Side-chain substitutions in a nanobody against a Gemmiger NADAR family protein

The starting design, a 124-residue nanobody, lay against a largely helical surface of a NADAR family protein from Gemmiger. All structures and binding effects described here were computed, and none was measured.

Target sequence: MSKVQITAFTGEYYFLSNYCTCPITIDGLTYRSAEAAFQAAKCSDPIDRAAFCTVPPNVAKAIGRKIKLRDGWEKERDGIMADIIHAKFSQNPGFAQALIDTDDAELIEGNTWNDNYWGMCGCTRCRSEGTKGLNKLGKILMAERARLQAATPAVTEEG

Starting nanobody: QVQLQESGGGLVQAGGSLRLSCATSTHLSGILPVAWFRQAPGKEREFVAVLDIEEGATDYANSVKNRFTISRDNAKNTVYLQMNSLKPEDTAVYYCAAYQLVIIGGRQRLYSNWGQGTQVTVSS

Backbone model:
Amino acid sequence: MSKVQITAFTGEYYFLSNYCTCPITIDGLTYRSAEAAFQAAKCSDPIDRAAFCTVPPNVAKAIGRKIKLRDGWEKERDGIMADIIHAKFSQNPGFAQALIDTDDAELIEGNTWNDNYWGMCGCTRCRSEGTKGLNKLGKILMAERARLQAATPAVTEEG
Amino acid sequence: QVQLQESGGGLVQAGGSLRLSCATSTHLSGILPVAWFRQAPGKEREFVAVLDIEEGATDYANSVKNRFTISRDNAKNTVYLQMNSLKPEDTAVYYCAAYQLVIIGGRQRLYSNWGQGTQVTVSS
């Protein structure tokens, strides 16, 4: 039985996207998306992080590109993303069940804007150059799925 | 402290077009992004479009992609929202917001400034 791949976080899989609207509380601050939470985490001061609580993901991303990063960001960003994804799915039971229901599918954040760190870019240039995305977001999502499946009393049948 | 004033709203029939303007009190070069939001009666304010002033990159809500275009005129310190193929669902008060990062006491602070809004009404 071949392993299913989910390569676009759209439609029924939009809940996997960092842009999906859902409440995520971290250190007492409730963000409206994982993207806003991630961009806020670039700020060292909680007052500045709080400013992102009402900011939509599209705007948060635009602002985040300009933020002076806190010390150690590049060493911490994977762990920060993992913590945000853990909070998202621990705090939103419907999305937790939807993530469990992806069984053992490979989750790949496909994009066309050259993000080969968090996802895998499928644009013509990346494809022609043979660039392989690291898909770190997809890997974090699959690790969170595994934790949820191991903790759930009702067993989901493995494919 | 950037002051923003929206204009260009009005009544238009479905399928029509409007161009909104967001005039700023300062040069755009000091602003990170400018975004348009809208709020329909009884609903929460929602994102419409964003323009990165420095790099020119844009992004849109899915509901308006390919119908709305955000742009700017640096000489006039103005950001525009061109709205084509308007639908009754686009009826709302439209707001522009400007975001800035300011250094105060060696610390980086994020500020947003909002206009008062302009009404767009799309009749069927």

Residues are numbered sequentially along each chain, not by an antibody scheme. The nanobody's acidic CDR2 faced target Arg65 and Lys66, while two CDR3 arginines met target Asp45 and Asp48. Between these charged regions, CDR1 and CDR3 covered target Ala51, Phe52, Val59, Ala62 and Ile63. Framework Phe37 and Phe47 rested on target Pro56. Each round made two substitutions in the parent, the best nanobody up to that point.

Round 1. Arginine 107 to isoleucine accompanied leucine 110 to asparagine. Arg107 had paired with target Asp45, and Leu110 had covered Ala51, Phe52 and Ile63. For predicted binding, the pair was strongly detrimental. Ile107 found no steady partner, and Asn110 hydrogen-bonded to the target's Asp48 backbone, probably poor compensation for lost nonpolar contact.

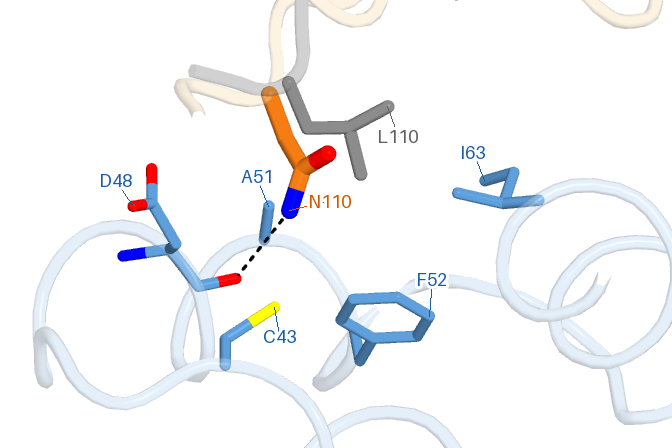
Leucine 110 to asparagine near target Asp48, Ala51, Phe52 and Ile63, with the old side chain gray, the new orange and target residues blue. Dashes in these pictures mark polar contacts in a single prediction; only those that persist from model to model count as bonds in the text.

Round 2. Proline 33 to glutamate, over target Ala62 and Ile63, joined leucine 110 to threonine, over Ala51, Phe52 and Ile63. The variant's predicted binding trailed the parent's by far. No reliable pose emerged; both substitutions plausibly brought too much polarity to a hydrophobic surface.

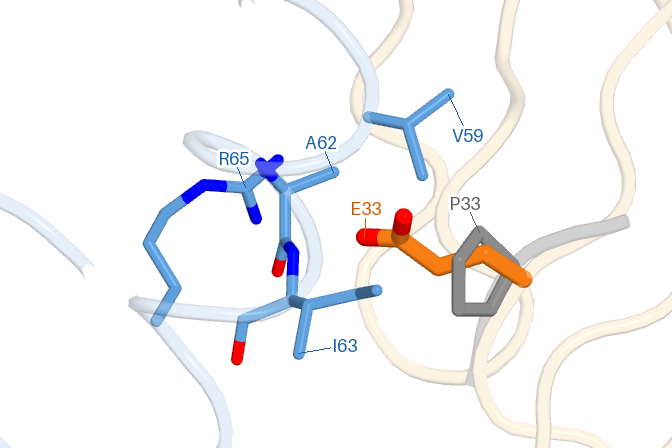
Proline 33 to glutamate near target Val59, Ala62, Ile63 and Arg65.

Round 3. Aspartate 52 to tyrosine came with leucine 101 to glutamine. Asp52 had formed salt bridges with target Arg65 and Lys66; Leu101 had touched Lys66 and Ile67. The computed effect was highly unfavorable. Tyr52 lay against target Ala62 and Arg65, while Gln101 still touched Ile67 and hydrogen-bonded to the Lys66 backbone. Binder Gln108 left Ile67, so poorer coverage there may have contributed.

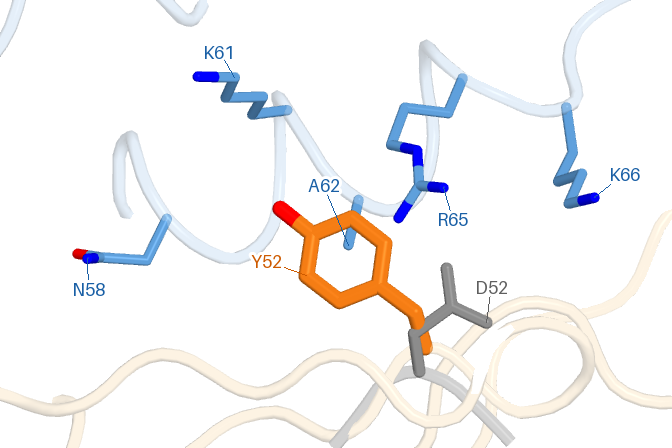
Aspartate 52 to tyrosine near target Ala62, Arg65 and Lys66.

Round 4. Tyrosine 99 to histidine, at target Val59 and Ile63, was combined with leucine 110 to phenylalanine, at Ala51, Phe52 and Ile63. Afterward, the modelled complex was much less stable. Both positions kept their partners and Phe110 added target Val55, so the contacts did not explain the decline.

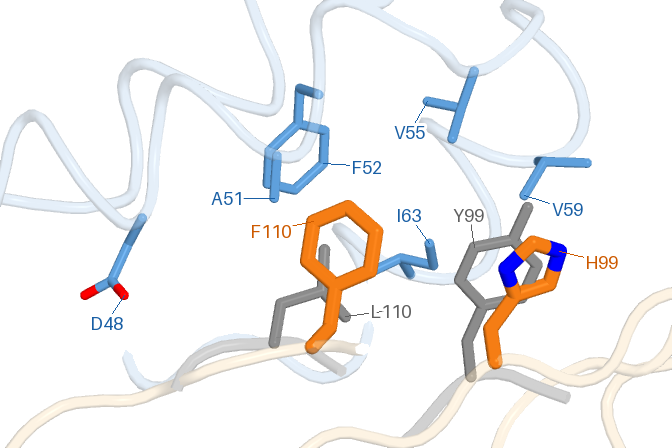
Leucine 110 to phenylalanine and tyrosine 99 to histidine near target Ala51, Phe52, Val55, Val59 and Ile63.

Round 5. Proline 33 to alanine accompanied aspartate 59 to leucine. Pro33 had touched target Ala62 and Ile63, and Asp59 had hydrogen-bonded to Asn58. Placed in the parent, these appeared very unfavorable to predicted binding. Ala33 only grazed target Val59, while Leu59 met Tyr19, Pro57 and Asn58 without that bond. Binder Glu55 also lost its bridge to target Lys66. Any of these losses could have mattered.

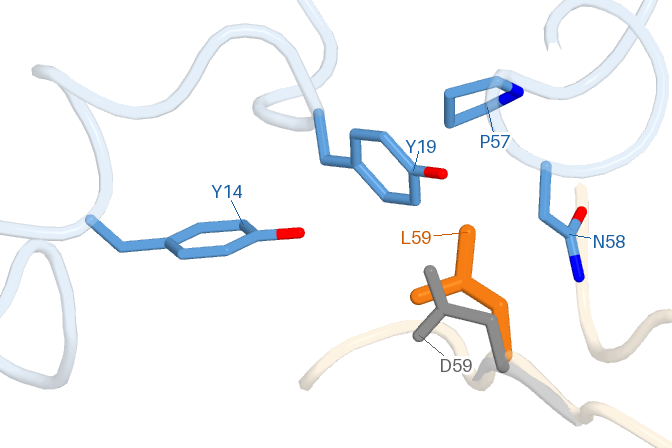
Aspartate 59 to leucine near target Tyr19, Pro57 and Asn58, with the parent superposed on the new pose.

Round 6. Tyrosine 99 to lysine and leucine 110 to alanine replaced residues that together covered target Ala51, Phe52, Val59 and Ile63. They strongly disfavored predicted binding. The pose was uncertain, perhaps because one put charge on a nonpolar patch and the other left it partly bare.

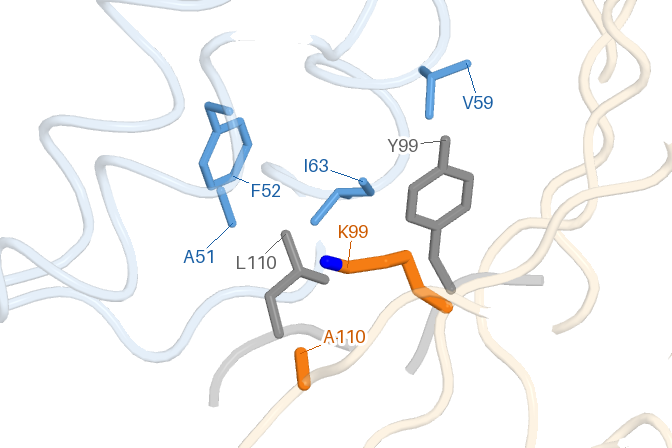
Tyrosine 99 to lysine and leucine 110 to alanine, superposed on the parent's pose near target Ala51, Phe52, Val59 and Ile63.

Round 7. Glutamate 54 to leucine joined arginine 109 to glutamine. Glu54 had paired with target Lys66, and Arg109 with Asp45 and Asp48. As far as predicted binding went, the pair was neutral. Leu54 leaned on Lys66 and Gln109 scarcely reached Asp48, which binder Arg107 now bridged. Neighboring charges apparently made the original bridges dispensable.

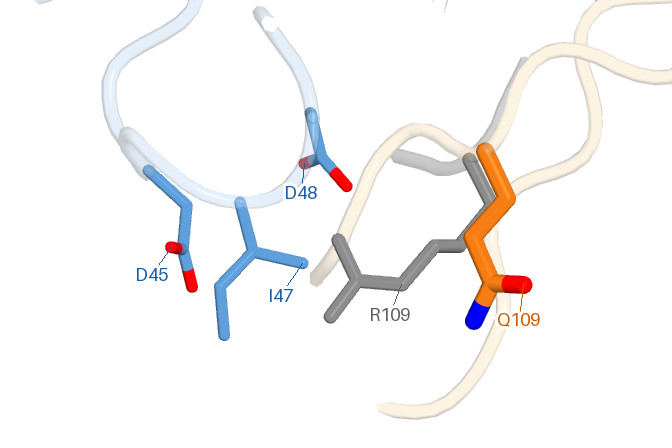
Arginine 109 to glutamine near target Asp45, Ile47 and Asp48.

Round 8. Glutamate 55 to aspartate, opposite target Arg65 and Lys66, came with leucine 110 to aspartate, opposite Ala51, Phe52 and Ile63. Predicted binding fell far behind the parent's. No dependable pose was found. Burying a carboxylate at 110 would be costly, though the shorter acid at 55 could also have contributed.

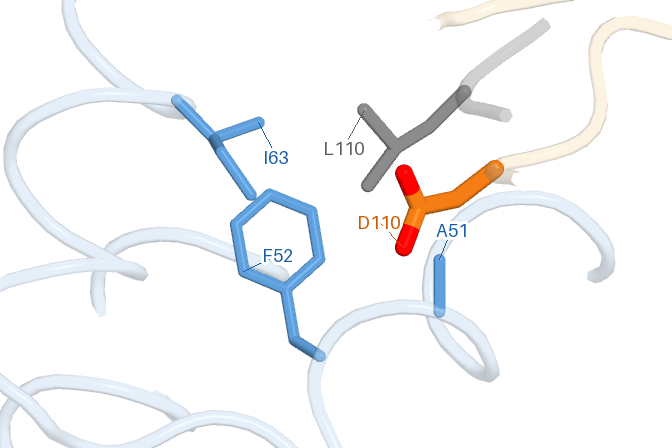
Leucine 110 to aspartate near target Ala51, Phe52 and Ile63.

Round 9. Leucine 32 to serine accompanied tyrosine 99 to threonine. Leu32 had rested on target Lys66, and Tyr99 on Val59 and Ile63. The computed effect was markedly unfavorable. Ser32 only brushed Lys66, Thr99 retained just Ile63, and binder Glu55 lost its Lys66 bridge. The smaller side chains probably covered too little surface.

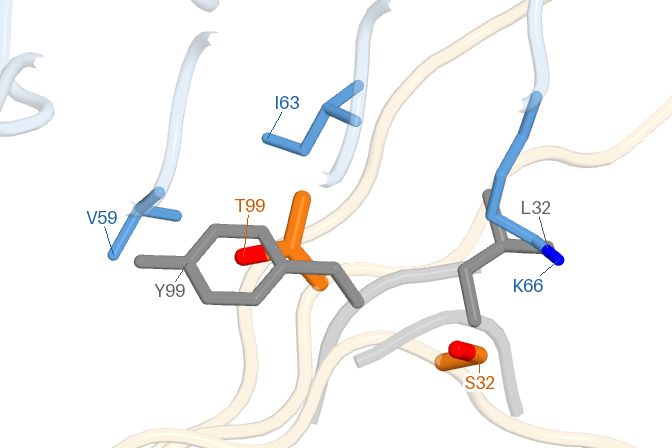
Tyrosine 99 to threonine and leucine 32 to serine near target Val59, Ile63 and Lys66.

Round 10. Aspartate 52 to tyrosine joined arginine 107 to lysine. Asp52 had bridged target Arg65 and Lys66, and Arg107 had bridged Asp45. The resulting complex was predicted to be less stable. Tyr52 touched Ala62, Lys107 made no lasting contact, and binder Phe47 and Val50 left target Asn58. Lysine may have been unable to reproduce arginine's longer, broader reach.

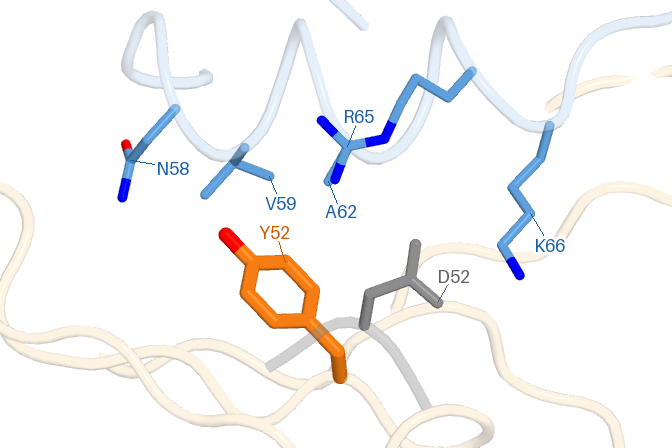
Aspartate 52 to tyrosine near target Asn58, Ala62, Arg65 and Lys66.

Round 11. Alanine 57 to serine came with arginine 109 to leucine. Ala57 had grazed target Arg65; Arg109 had bridged Asp45 and Asp48. In the parent, these seemed favorable to predicted binding, and the variant became the new parent. Neither new residue made much contact, and binder Leu110 left target Phe52, but Arg107 settled against target Asp45, Ile47 and Asp48. Removing a competing arginine may have allowed this, although Ser57's share was unknown.

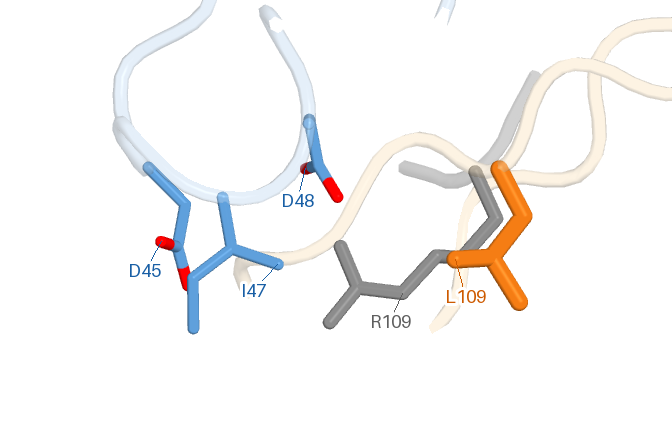
Arginine 109 to leucine near target Asp45, Ile47 and Asp48.

Round 12. Valine 50 to leucine, at target Asn58 and Val59, accompanied leucine 110 to tyrosine, at Ala51 and Ile63. Together they heavily disfavored modelled binding. Leu50 shifted to Val59 and Ala62, and Tyr110 kept its partners, but binder Arg107 no longer lay snugly against target Asp45 and Asp48. The added bulk possibly disturbed the fit.

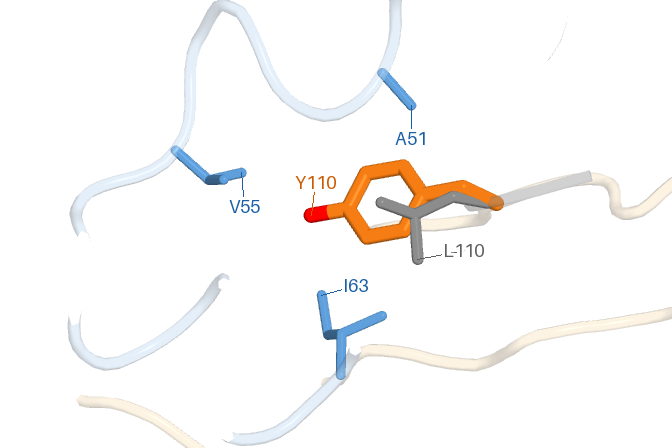
Leucine 110 to tyrosine near target Ala51, Val55 and Ile63.

Round 13. Alanine 35 to tyrosine joined glutamate 54 to glutamine. Ala35 had just reached target Val59, and Glu54 had paired with Lys66. For predicted binding, this was severely detrimental. No trustworthy pose resulted. Since round 7 had tolerated an uncharged residue at 54, crowding by Tyr35 was the likelier cause.

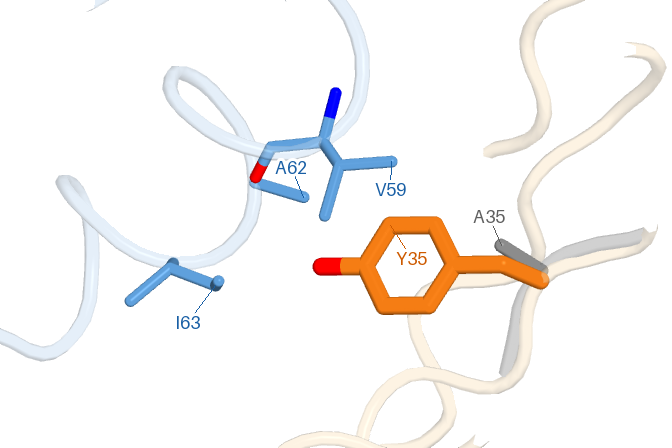
Alanine 35 to tyrosine, superposed on the parent's pose near target Val59, Ala62 and Ile63.

Round 14. Aspartate 52 to phenylalanine came with serine 57 to arginine. Asp52 had bridged target Arg65 and Lys66, while Ser57 had brushed Arg65. Predicted binding resembled the parent's. Phe52 spread over target Lys61, Ala62 and Arg65, perhaps offsetting both the lost bridges and Arg57's proximity to the like-charged Arg65.

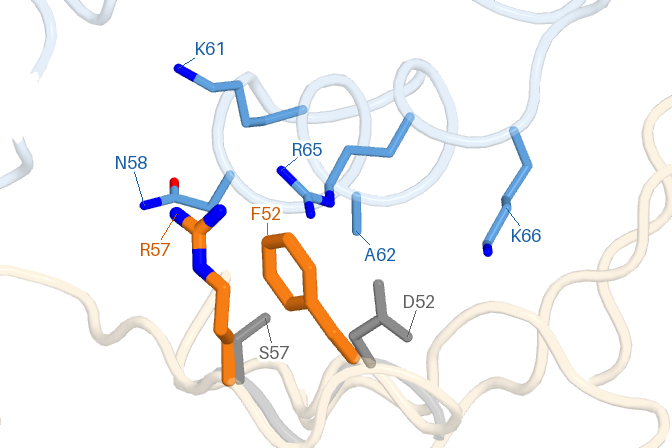
Aspartate 52 to phenylalanine and serine 57 to arginine near target Lys61, Ala62, Arg65 and Lys66.

Round 15. Proline 33 to valine accompanied glutamine 108 to tyrosine. Pro33 had touched target Ala62 and Ile63; Gln108 had lain against Lys68 and hydrogen-bonded to its backbone and to Asp48. The computed effect was unfavorable. Tyr108 kept both bonds and leaned on Asp48 and Ile67, but Val33 hardly reached the target. Binder Tyr99 left target Ile63 and Leu101 left Ile67, suggesting looser hydrophobic packing.

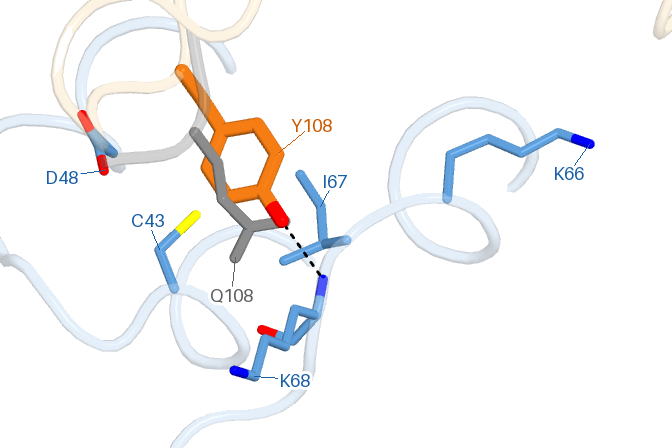
Glutamine 108 to tyrosine near target Asp48, Ile67 and Lys68.

Round 16. Aspartate 52 to proline joined serine 57 to arginine, replacing the bridges to target Arg65 and Lys66 and a glancing contact with Arg65. The modelled complex was about equally stable. Pro52 only grazed Ala62, and binder Glu54 lost its Lys66 bridge. Arg57 lay against target Trp113 and hydrogen-bonded to its backbone, while binder Leu32's backbone bonded to Lys66, plausibly compensating.

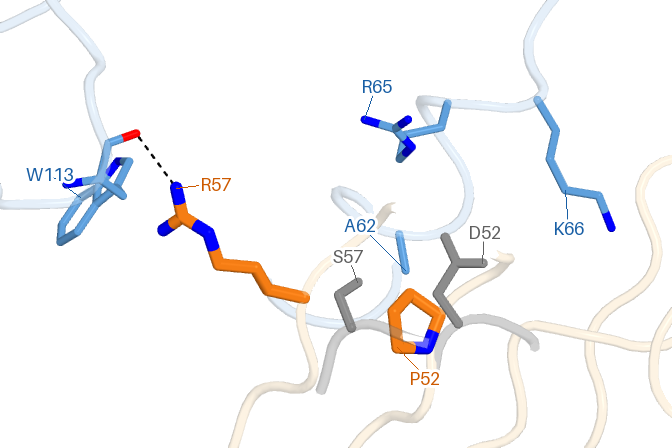
Aspartate 52 to proline and serine 57 to arginine near target Ala62, Arg65, Lys66 and Trp113.

Round 17. Proline 33 to leucine, over target Ala62 and Ile63, came with glycine 106 to arginine, at the fringe of Asp45 and Asp48. The pair appeared favorable to predicted binding and was kept. Leu33 retained both partners and Arg106 made only marginal contacts, while binder Val50 left target Asn58 and Val59, and Tyr99 left Ile63. The contacts gave no clear explanation; fuller nonpolar filling or longer-range attraction to the aspartates might have helped.

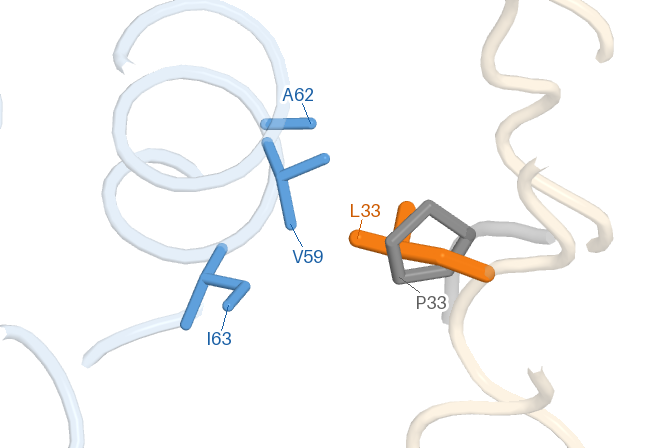
Proline 33 to leucine near target Val59, Ala62 and Ile63.

This variant, carrying Leu33, Ser57, Arg106 and Leu109, was the best overall. Its interface was modelled with confidence, and its predicted binding far surpassed that of the starting design.

Final nanobody: QVQLQESGGGLVQAGGSLRLSCATSTHLSGILLVAWFRQAPGKEREFVAVLDIEEGSTDYANSVKNRFTISRDNAKNTVYLQMNSLKPEDTAVYYCAAYQLVIIGRRQLLYSNWGQGTQVTVSS

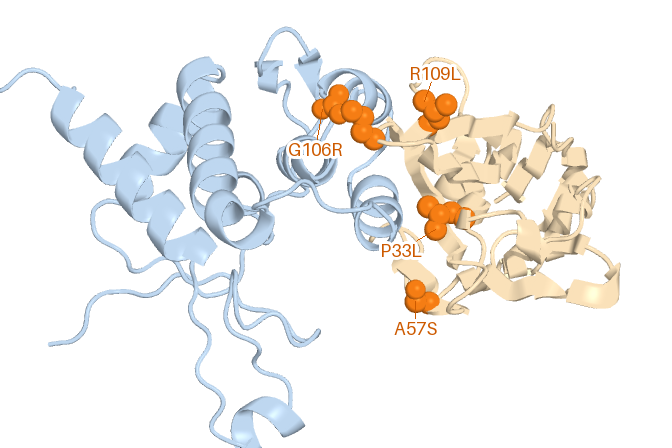
The final complex, with the target pale blue, the nanobody pale orange and side chains differing from the start as orange spheres.

Although paired substitutions left individual contributions uncertain, the predictions favored a closely fitted hydrophobic center: binder Leu110 on target Ala51 and Ile63, Leu33 on Ala62 and Ile63, and Tyr99 on Val59. Every variant replacing Leu110 or Tyr99 fared far worse. Around this center, the best design kept Phe37 and Phe47 on target Pro56, Asp59 bonded to Asn58, Leu32 and Leu101 against Lys66, and Gln108 bonded to Asp48 and Lys68.

At the edges, the predictions favored Arg107 against target Asp45 and Asp48, with an uncharged residue at 109. Binder Asp52, Glu54 and Glu55 bridged target Lys66, though Asp52 and Glu54 were each replaceable in some combinations. The features to avoid appeared to be polar or aromatic replacements at 110, small or acidic side chains at 33, and added bulk at 35.